# Mutating an antibody Fv against a Bosea DUF1902 protein

The target is a DUF1902 domain-containing protein from Bosea sp.: MDSKLALRVFVSHDAANSVWFVVESDIPGLNVEAPSLDALVEAVTDLAPDLIGDNMRDRDRASSEIAISIRHQLTVKPLQAA

The starting Fv, numbered sequentially along each chain: VH: QVQLVQSGAEVKKPGSSVKVSCKASGGTGRRQIISWVRQAPGQGLEWMGWILVRYGVFNYAQKFQGRVIITADESSNTAYMELNSLKSEDTAVYYCAKMNYGSSRDYDDGNSGALNIWGQGTMVTVSS VL: DIVLTQTPLSLPVSLGDQASISCRSSQSIEYYNGIDRFHWYLQKPGQSPKLLIYKASNRASGVPDRFSGSGSGTDFTLKISRVEAEDLGVYFCSQLDVNMRWTFGAGTKLELK

Here is the predicted structure of the unmutated complex.
């Protein structure tokens, strides 16, 4: 199985404090919080090229482009049959 | 030349909150990080958190998580630090300081953590 | 979490002396490309801290060449070849980790004997 190497950025929502934050990232330096998901995504997009170049080895630069996957995992309970 | 100008000294009672402002002037890089650092009398420097002004993206020191709120207004180039539930041990001078966030390959001090511009400090006294 | 330990905490000197201040990191702070995100600041009485040395060995603008920084990884040193009165104050080491979190050493007070 050959998969494109993608750098993952896992995000979550803290509803009590109304912030979105990076839980875990393949890109060092992205331990950040934002007032909205849109702001967090814009910041990740703007910052990632610099952080990759500064904080990571060149092994993921075999191509001119690097995929970044921003992921938000939710846990839900399925509806129970009445 | 970039300067950081902070709001004036404040005297607060325990249990209250304080909000300190930090206005940047003289050129504002698109990726301006404002870091907040405090110093209790006769003590060392303690990092509190930072904000990337353009996007309002921030990070807090764990010690202050739940008590500190750092915000920014990009249009006025002003960052704010609010500290809630004040205690006497929060008596300190509160500084803002600036780092440019950008490629270290393009800028000698980029992303280095060098805080090359500091505000004048804001004394916050918490007394009963 | 990274801890920076400065020694000595107090350094009495006479003007004209050589001074040496050590800062030791609990973990290596050297990144893949060999850059240490390690810095020195001087805080004179009644003033804000000022950047003195960045990236372990680079003098900030306007800093005299009698100041030099060295070291890498875990052990860093600031030297002053000939102490002048304007050099008195508290010296802090600092680092920025890969998660963009600052830490500071406790400070070294450079003072007259």

All structures and outcomes here are computed predictions, not laboratory measurements.

1. What does heavy-chain Y55→V do in CDR-H2? The modelled interface deteriorates relative to the starting design, our first reference. The tyrosine lies against E42, A43 and D46 on a target helix and hydrogen-bonds to D46, whereas the valine variant cannot be placed with confidence. Valine is probably too small to cover that stretch of helix.

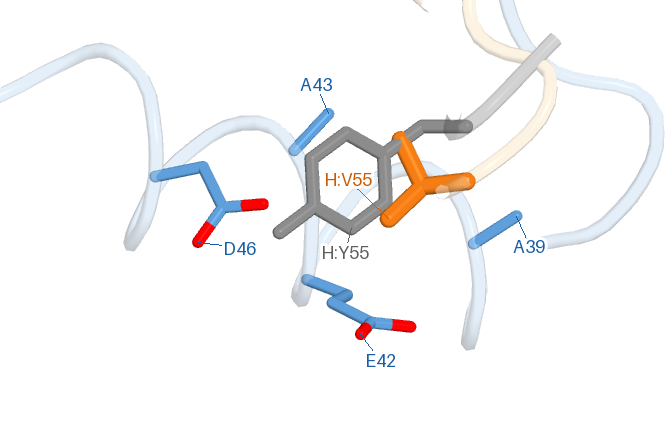
Heavy-chain Y55→V beside target A39, E42, A43 and D46, with the old side chain gray, the new one orange and target residues blue. The close-ups each come from a single predicted structure, whose polar contacts are dashed; the text counts only contacts that most of the models share.

2. How does heavy-chain Y55→R / light-chain V98→P fare? The modelled interface deteriorates, and no reliable pose emerges. Arginine might seem suited to an acidic helix, but it gives up the aromatic ring. Proline could disturb CDR-L3, where V98 touches target P28 and shares a backbone hydrogen bond with target G29. Either mutation could be responsible.

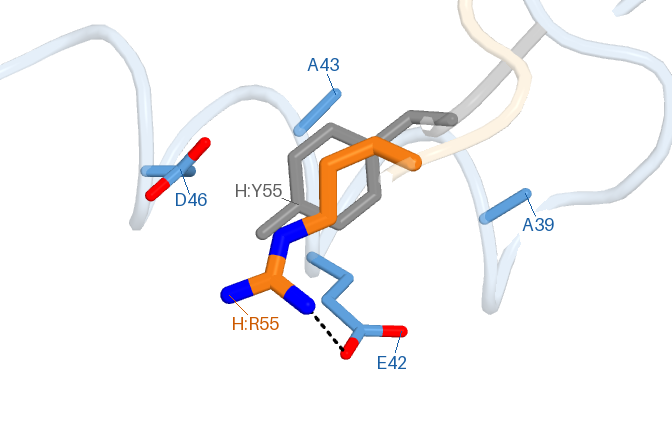
Heavy-chain Y55→R with target A39, E42, A43 and D46.

3. What about light-chain Y32→D in CDR-L1? The modelled interface holds about level, so the reference stays. The tyrosine's packing against target M56 and R57 gives way to a backbone hydrogen bond with R57, and heavy-chain Y101 picks up target D46. The ring appears dispensable here.

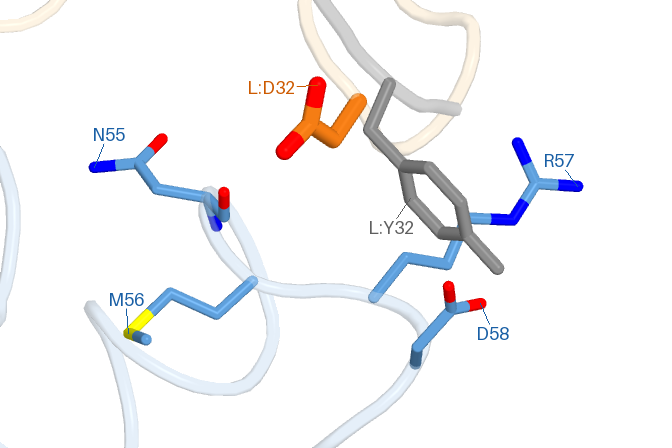
Light-chain Y32→D near target N55, M56, R57 and D58.

4. What follows from heavy-chain V57→H / F58→S / Y101→A? The modelled interface deteriorates, leaving the variant's placement uncertain. In the reference, V57 contacts target V32 and A43, F58 lies along target E33 and pairs with its backbone, and Y101 meets target L47. Losing so much hydrophobic surface is a plausible cause, though the individual effects cannot be separated.

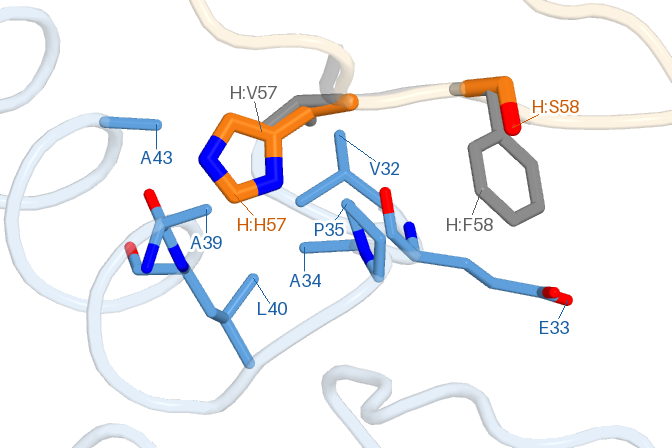
Heavy-chain V57→H / F58→S, laid onto the reference pose near target V32, E33, A34 and A43.

5. Where does heavy-chain W50→V / S103→H lead? The modelled interface deteriorates, and the starting design remains the reference. W50 rests on target V32, while S103 only grazes target D50. Removing the large ring may leave a gap, or histidine may crowd its neighbors, but there is no trustworthy pose to tell us.

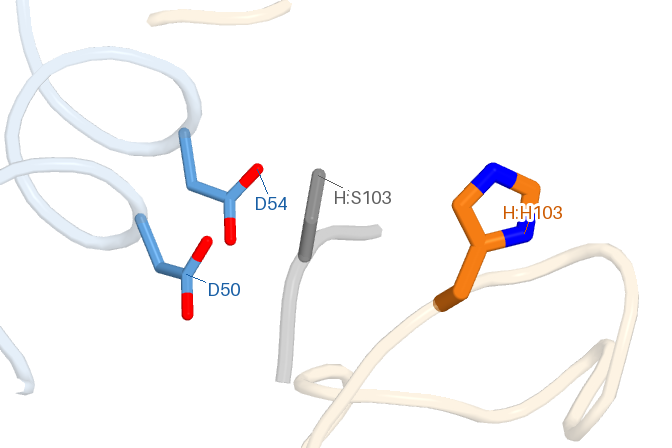
Heavy-chain S103→H, laid onto the reference pose beside target D50 and D54.

6. What happens with light-chain V98→S / N99→S / W102→S in CDR-L3? The modelled interface improves greatly, making this the new reference. Position 98 trades target P28 and G29 for a backbone hydrogen bond to N55, position 99 keeps its bond to target N31, and position 102 has no steady contact before or after. Light-chain R37 loses its bond to target N55, but heavy-chain Y101 gains packing against target D50 and a hydrogen bond to D54, and heavy-chain N111 bonds to target D50. Smaller side chains may let neighboring CDR-H3 settle against these aspartates, though no single serine can be credited.

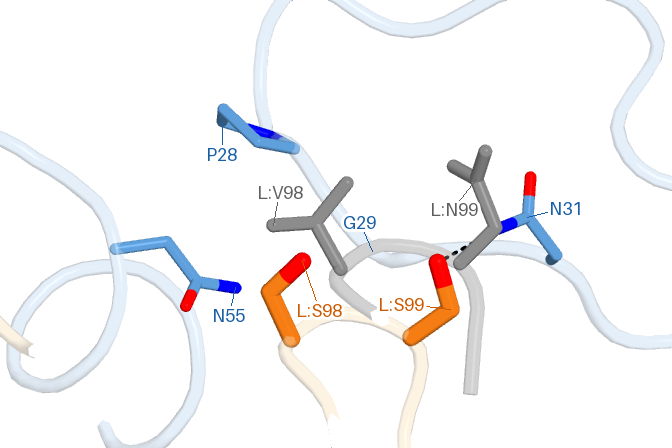
Light-chain V98→S / N99→S with target P28, G29, N31 and N55.

7. How does the new reference respond to heavy-chain R31→S / Y55→W / N59→G? Its modelled interface deteriorates sharply, and no convincing pose is found. Serine cannot reproduce R31's salt bridges to target D46 and D50, glycine lacks the side chain that bonds to the backbone of target N31, and tryptophan enlarges the ring against the helix. This round alone cannot apportion the damage.

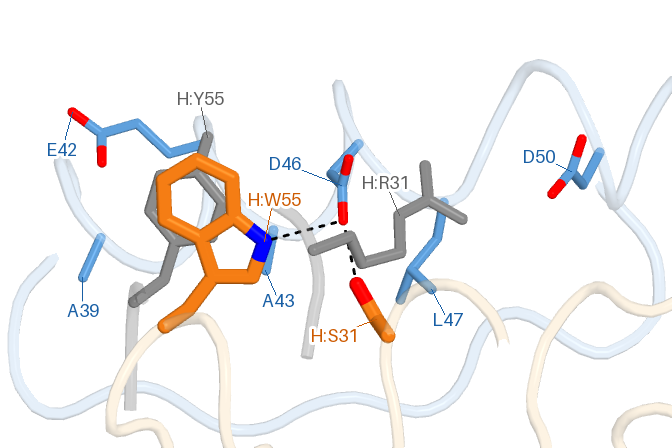
Heavy-chain Y55→W / R31→S near target E42, A43, D46 and D50.

8. What comes of heavy-chain Y55→M / light-chain R37→N? The modelled interface deteriorates severely, so both are dropped. In the reference, R37 forms a salt bridge with target D54, and Y55 covers target E42, A43 and D46. The variant has no dependable pose, and the missing charge, the missing ring or both could explain that.

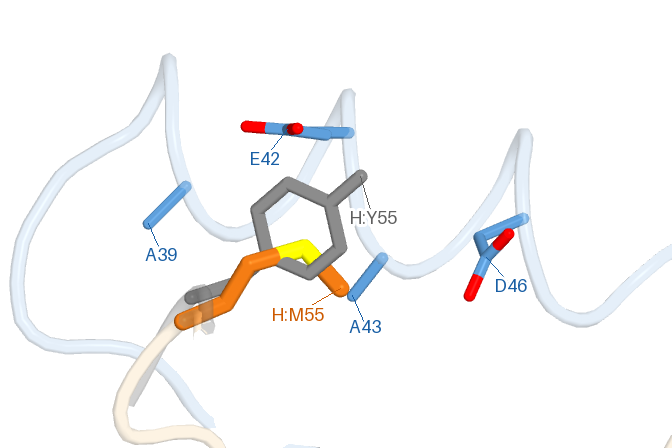
Heavy-chain Y55→M beside target A39, E42, A43 and D46.

9. What is the effect of heavy-chain V57→A? The modelled interface improves by a wide margin, and alanine joins the reference. Valine presses against target V32, A34 and A43, which alanine only brushes. Heavy-chain W50 loses target V32, but heavy-chain L52 now reaches target A43, and light-chain S99 and M100 reach target G29 and L47, respectively. Less bulk at this spot seems to let other residues fit more closely.

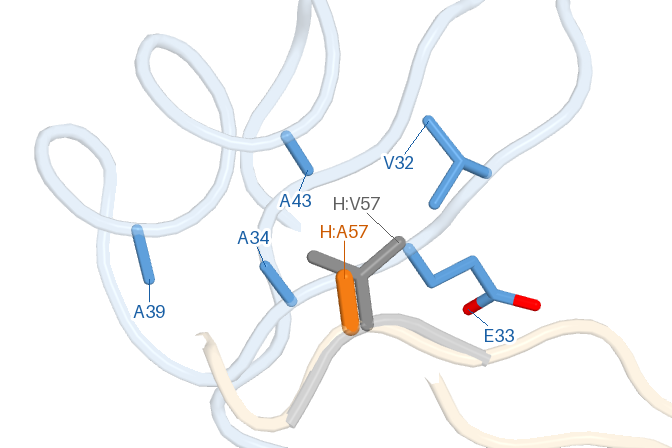
Heavy-chain V57→A among target V32, E33, A34, A39 and A43.

10. How about heavy-chain S103→G / light-chain Y32→S? The modelled interface is essentially unchanged, and neither mutation is kept. Position 103 skims target D50 either way. Serine at 32 gives up packing against target N55 and M56, but still bonds to the D54 backbone and contacts R57, while light-chain Y31 gains target D54. These exchanges may roughly cancel.

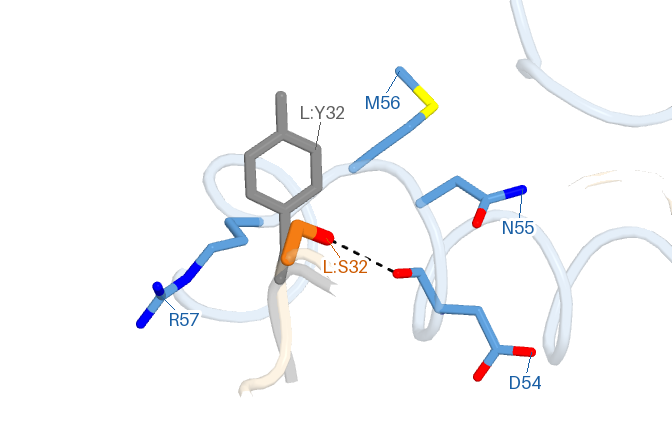
Light-chain Y32→S with target D54, N55, M56 and R57.

11. What does heavy-chain M99→L / light-chain Y31→N do? The modelled interface improves, and both mutations enter the reference. Where tyrosine hardly reaches target D54 and N55, asparagine sits against D54 and hydrogen-bonds to it, a natural pairing of amide and carboxylate. Heavy-chain W50 regains target V32, and heavy-chain Y55 and Y101 gain bonds to target D46 and the D50 backbone, respectively. Position 99 has no steady target contact in either form, but leucine could contribute indirectly.

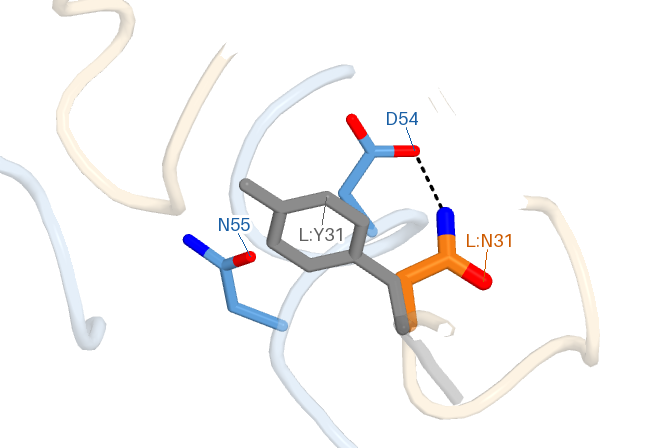
Light-chain Y31→N next to target D54 and N55.

12. What happens with light-chain R101→Q? The modelled interface stays much the same, and the reference stands. Neither side chain makes lasting contact with the target, so this CDR-L3 charge appears to matter little despite the acidic site.

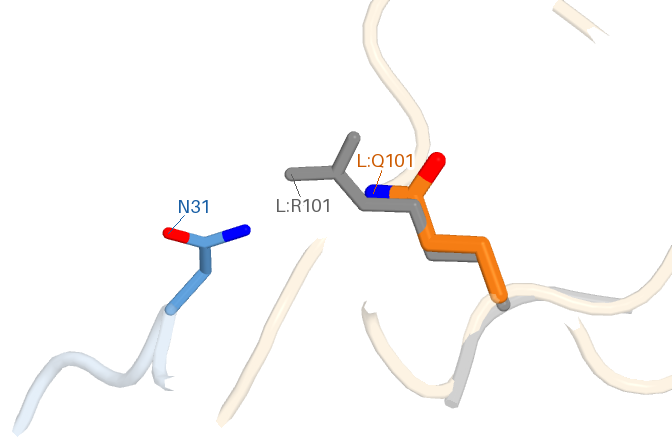
Light-chain R101→Q, shown with target N31.

13. Where does light-chain N31→F / S98→V lead? There is little net change in the modelled interface, and the pair is not adopted. Phenylalanine swaps the bond to target D54 for packing against N55. Valine keeps the backbone bond to target N55 and adds packing against G29 and N55, while two heavy-chain hydrogen bonds from round 11 disappear. Serine at 98 thus looks nonessential, though the mutations may offset each other.

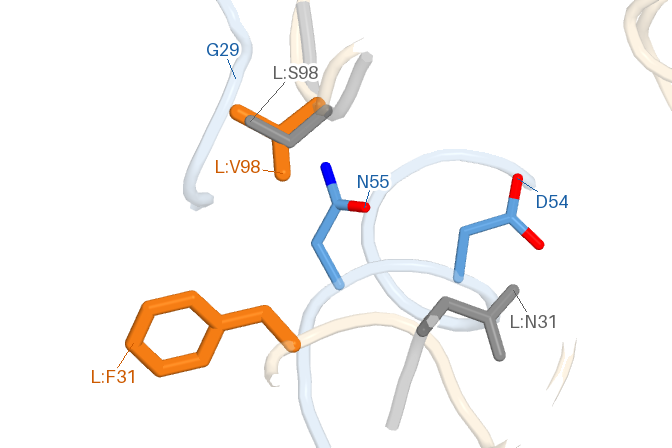
Light-chain S98→V / N31→F near target G29, D54 and N55.

14. How does heavy-chain Y55→W fare alone? The modelled interface holds steady, and the reference keeps tyrosine. Tryptophan covers the same target E42, A43 and D46 and also hydrogen-bonds to D46, suggesting that either ring will serve. That points toward heavy-chain R31→S or N59→G as the trouble in round 7, although the reference has since changed.

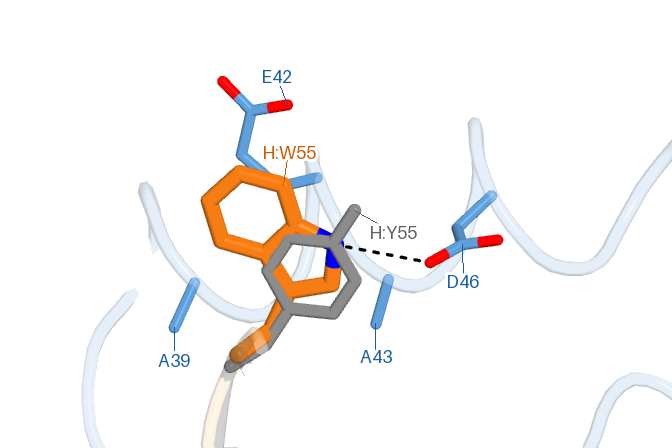
Heavy-chain Y55→W beside target A39, E42, A43 and D46.

15. What comes of light-chain Y32→L? The modelled interface is about the same, so the reference is retained. Leucine still touches target N55 and R57 but loses M56 and the backbone pairing with D54. Light-chain N31 and N33 gain bonds to the backbones of target D54 and M56, respectively, which may compensate.

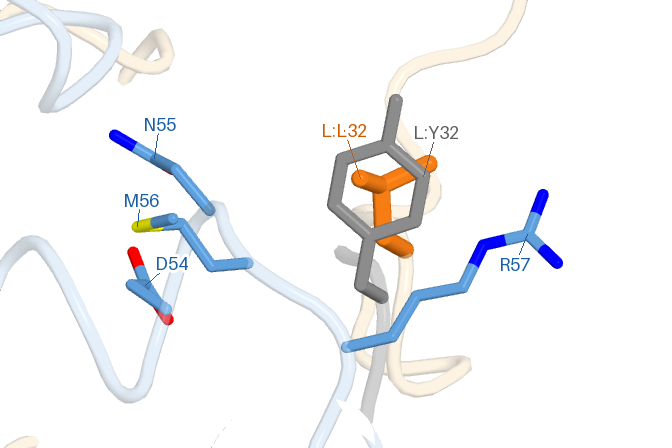
Light-chain Y32→L with target D54, N55, M56 and R57.

The best design is the reference from round 11, carrying heavy-chain V57→A / M99→L and light-chain Y31→N / V98→S / N99→S / W102→S. Its interface is confidently modelled and greatly improved over the start.

Its sequence: VH: QVQLVQSGAEVKKPGSSVKVSCKASGGTGRRQIISWVRQAPGQGLEWMGWILVRYGAFNYAQKFQGRVIITADESSNTAYMELNSLKSEDTAVYYCAKLNYGSSRDYDDGNSGALNIWGQGTMVTVSS VL: DIVLTQTPLSLPVSLGDQASISCRSSQSIENYNGIDRFHWYLQKPGQSPKLLIYKASNRASGVPDRFSGSGSGTDFTLKISRVEAEDLGVYFCSQLDSSMRSTFGAGTKLELK

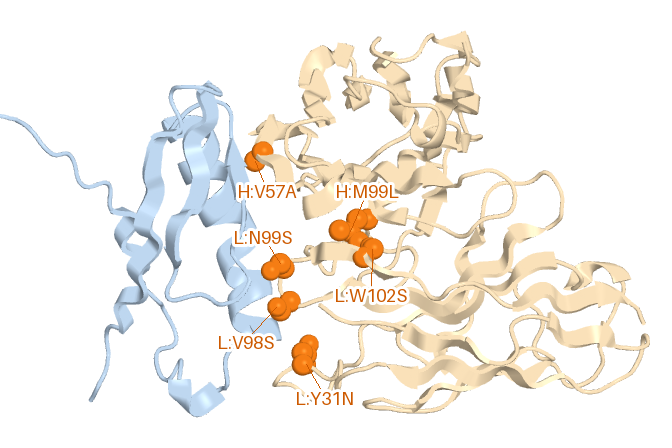
The final complex, with the target pale blue, the binder pale orange and side chains that differ from the start as orange spheres.

The predictions favor a binder that meets this target's aspartates with positive charges and hydrogen-bond donors. Heavy-chain R31 pairs with target D46 and D50, while light-chain R37, light-chain N31 and heavy-chain Y101 converge on target D54. They also favor a large aromatic residue that can donate a hydrogen bond, tyrosine or tryptophan, at heavy-chain 55. Hydrophobic heavy-chain W50 and L52 and light-chain M100 cover target V32, A43, L47 and L51, and heavy-chain F58 and N59 hold the target backbone at E33 and N31.

Small side chains are favored elsewhere: alanine at heavy-chain 57 and, as a group, the serines in light-chain CDR-L3. Light-chain 32 and 101 tolerate the substitutions tried without clear gain. The predictions argue against valine at heavy-chain 55 and, less certainly because those mutations come in combinations, against removing the salt-bridging arginines, heavy-chain N59 or the heavy-chain rings that contact the target.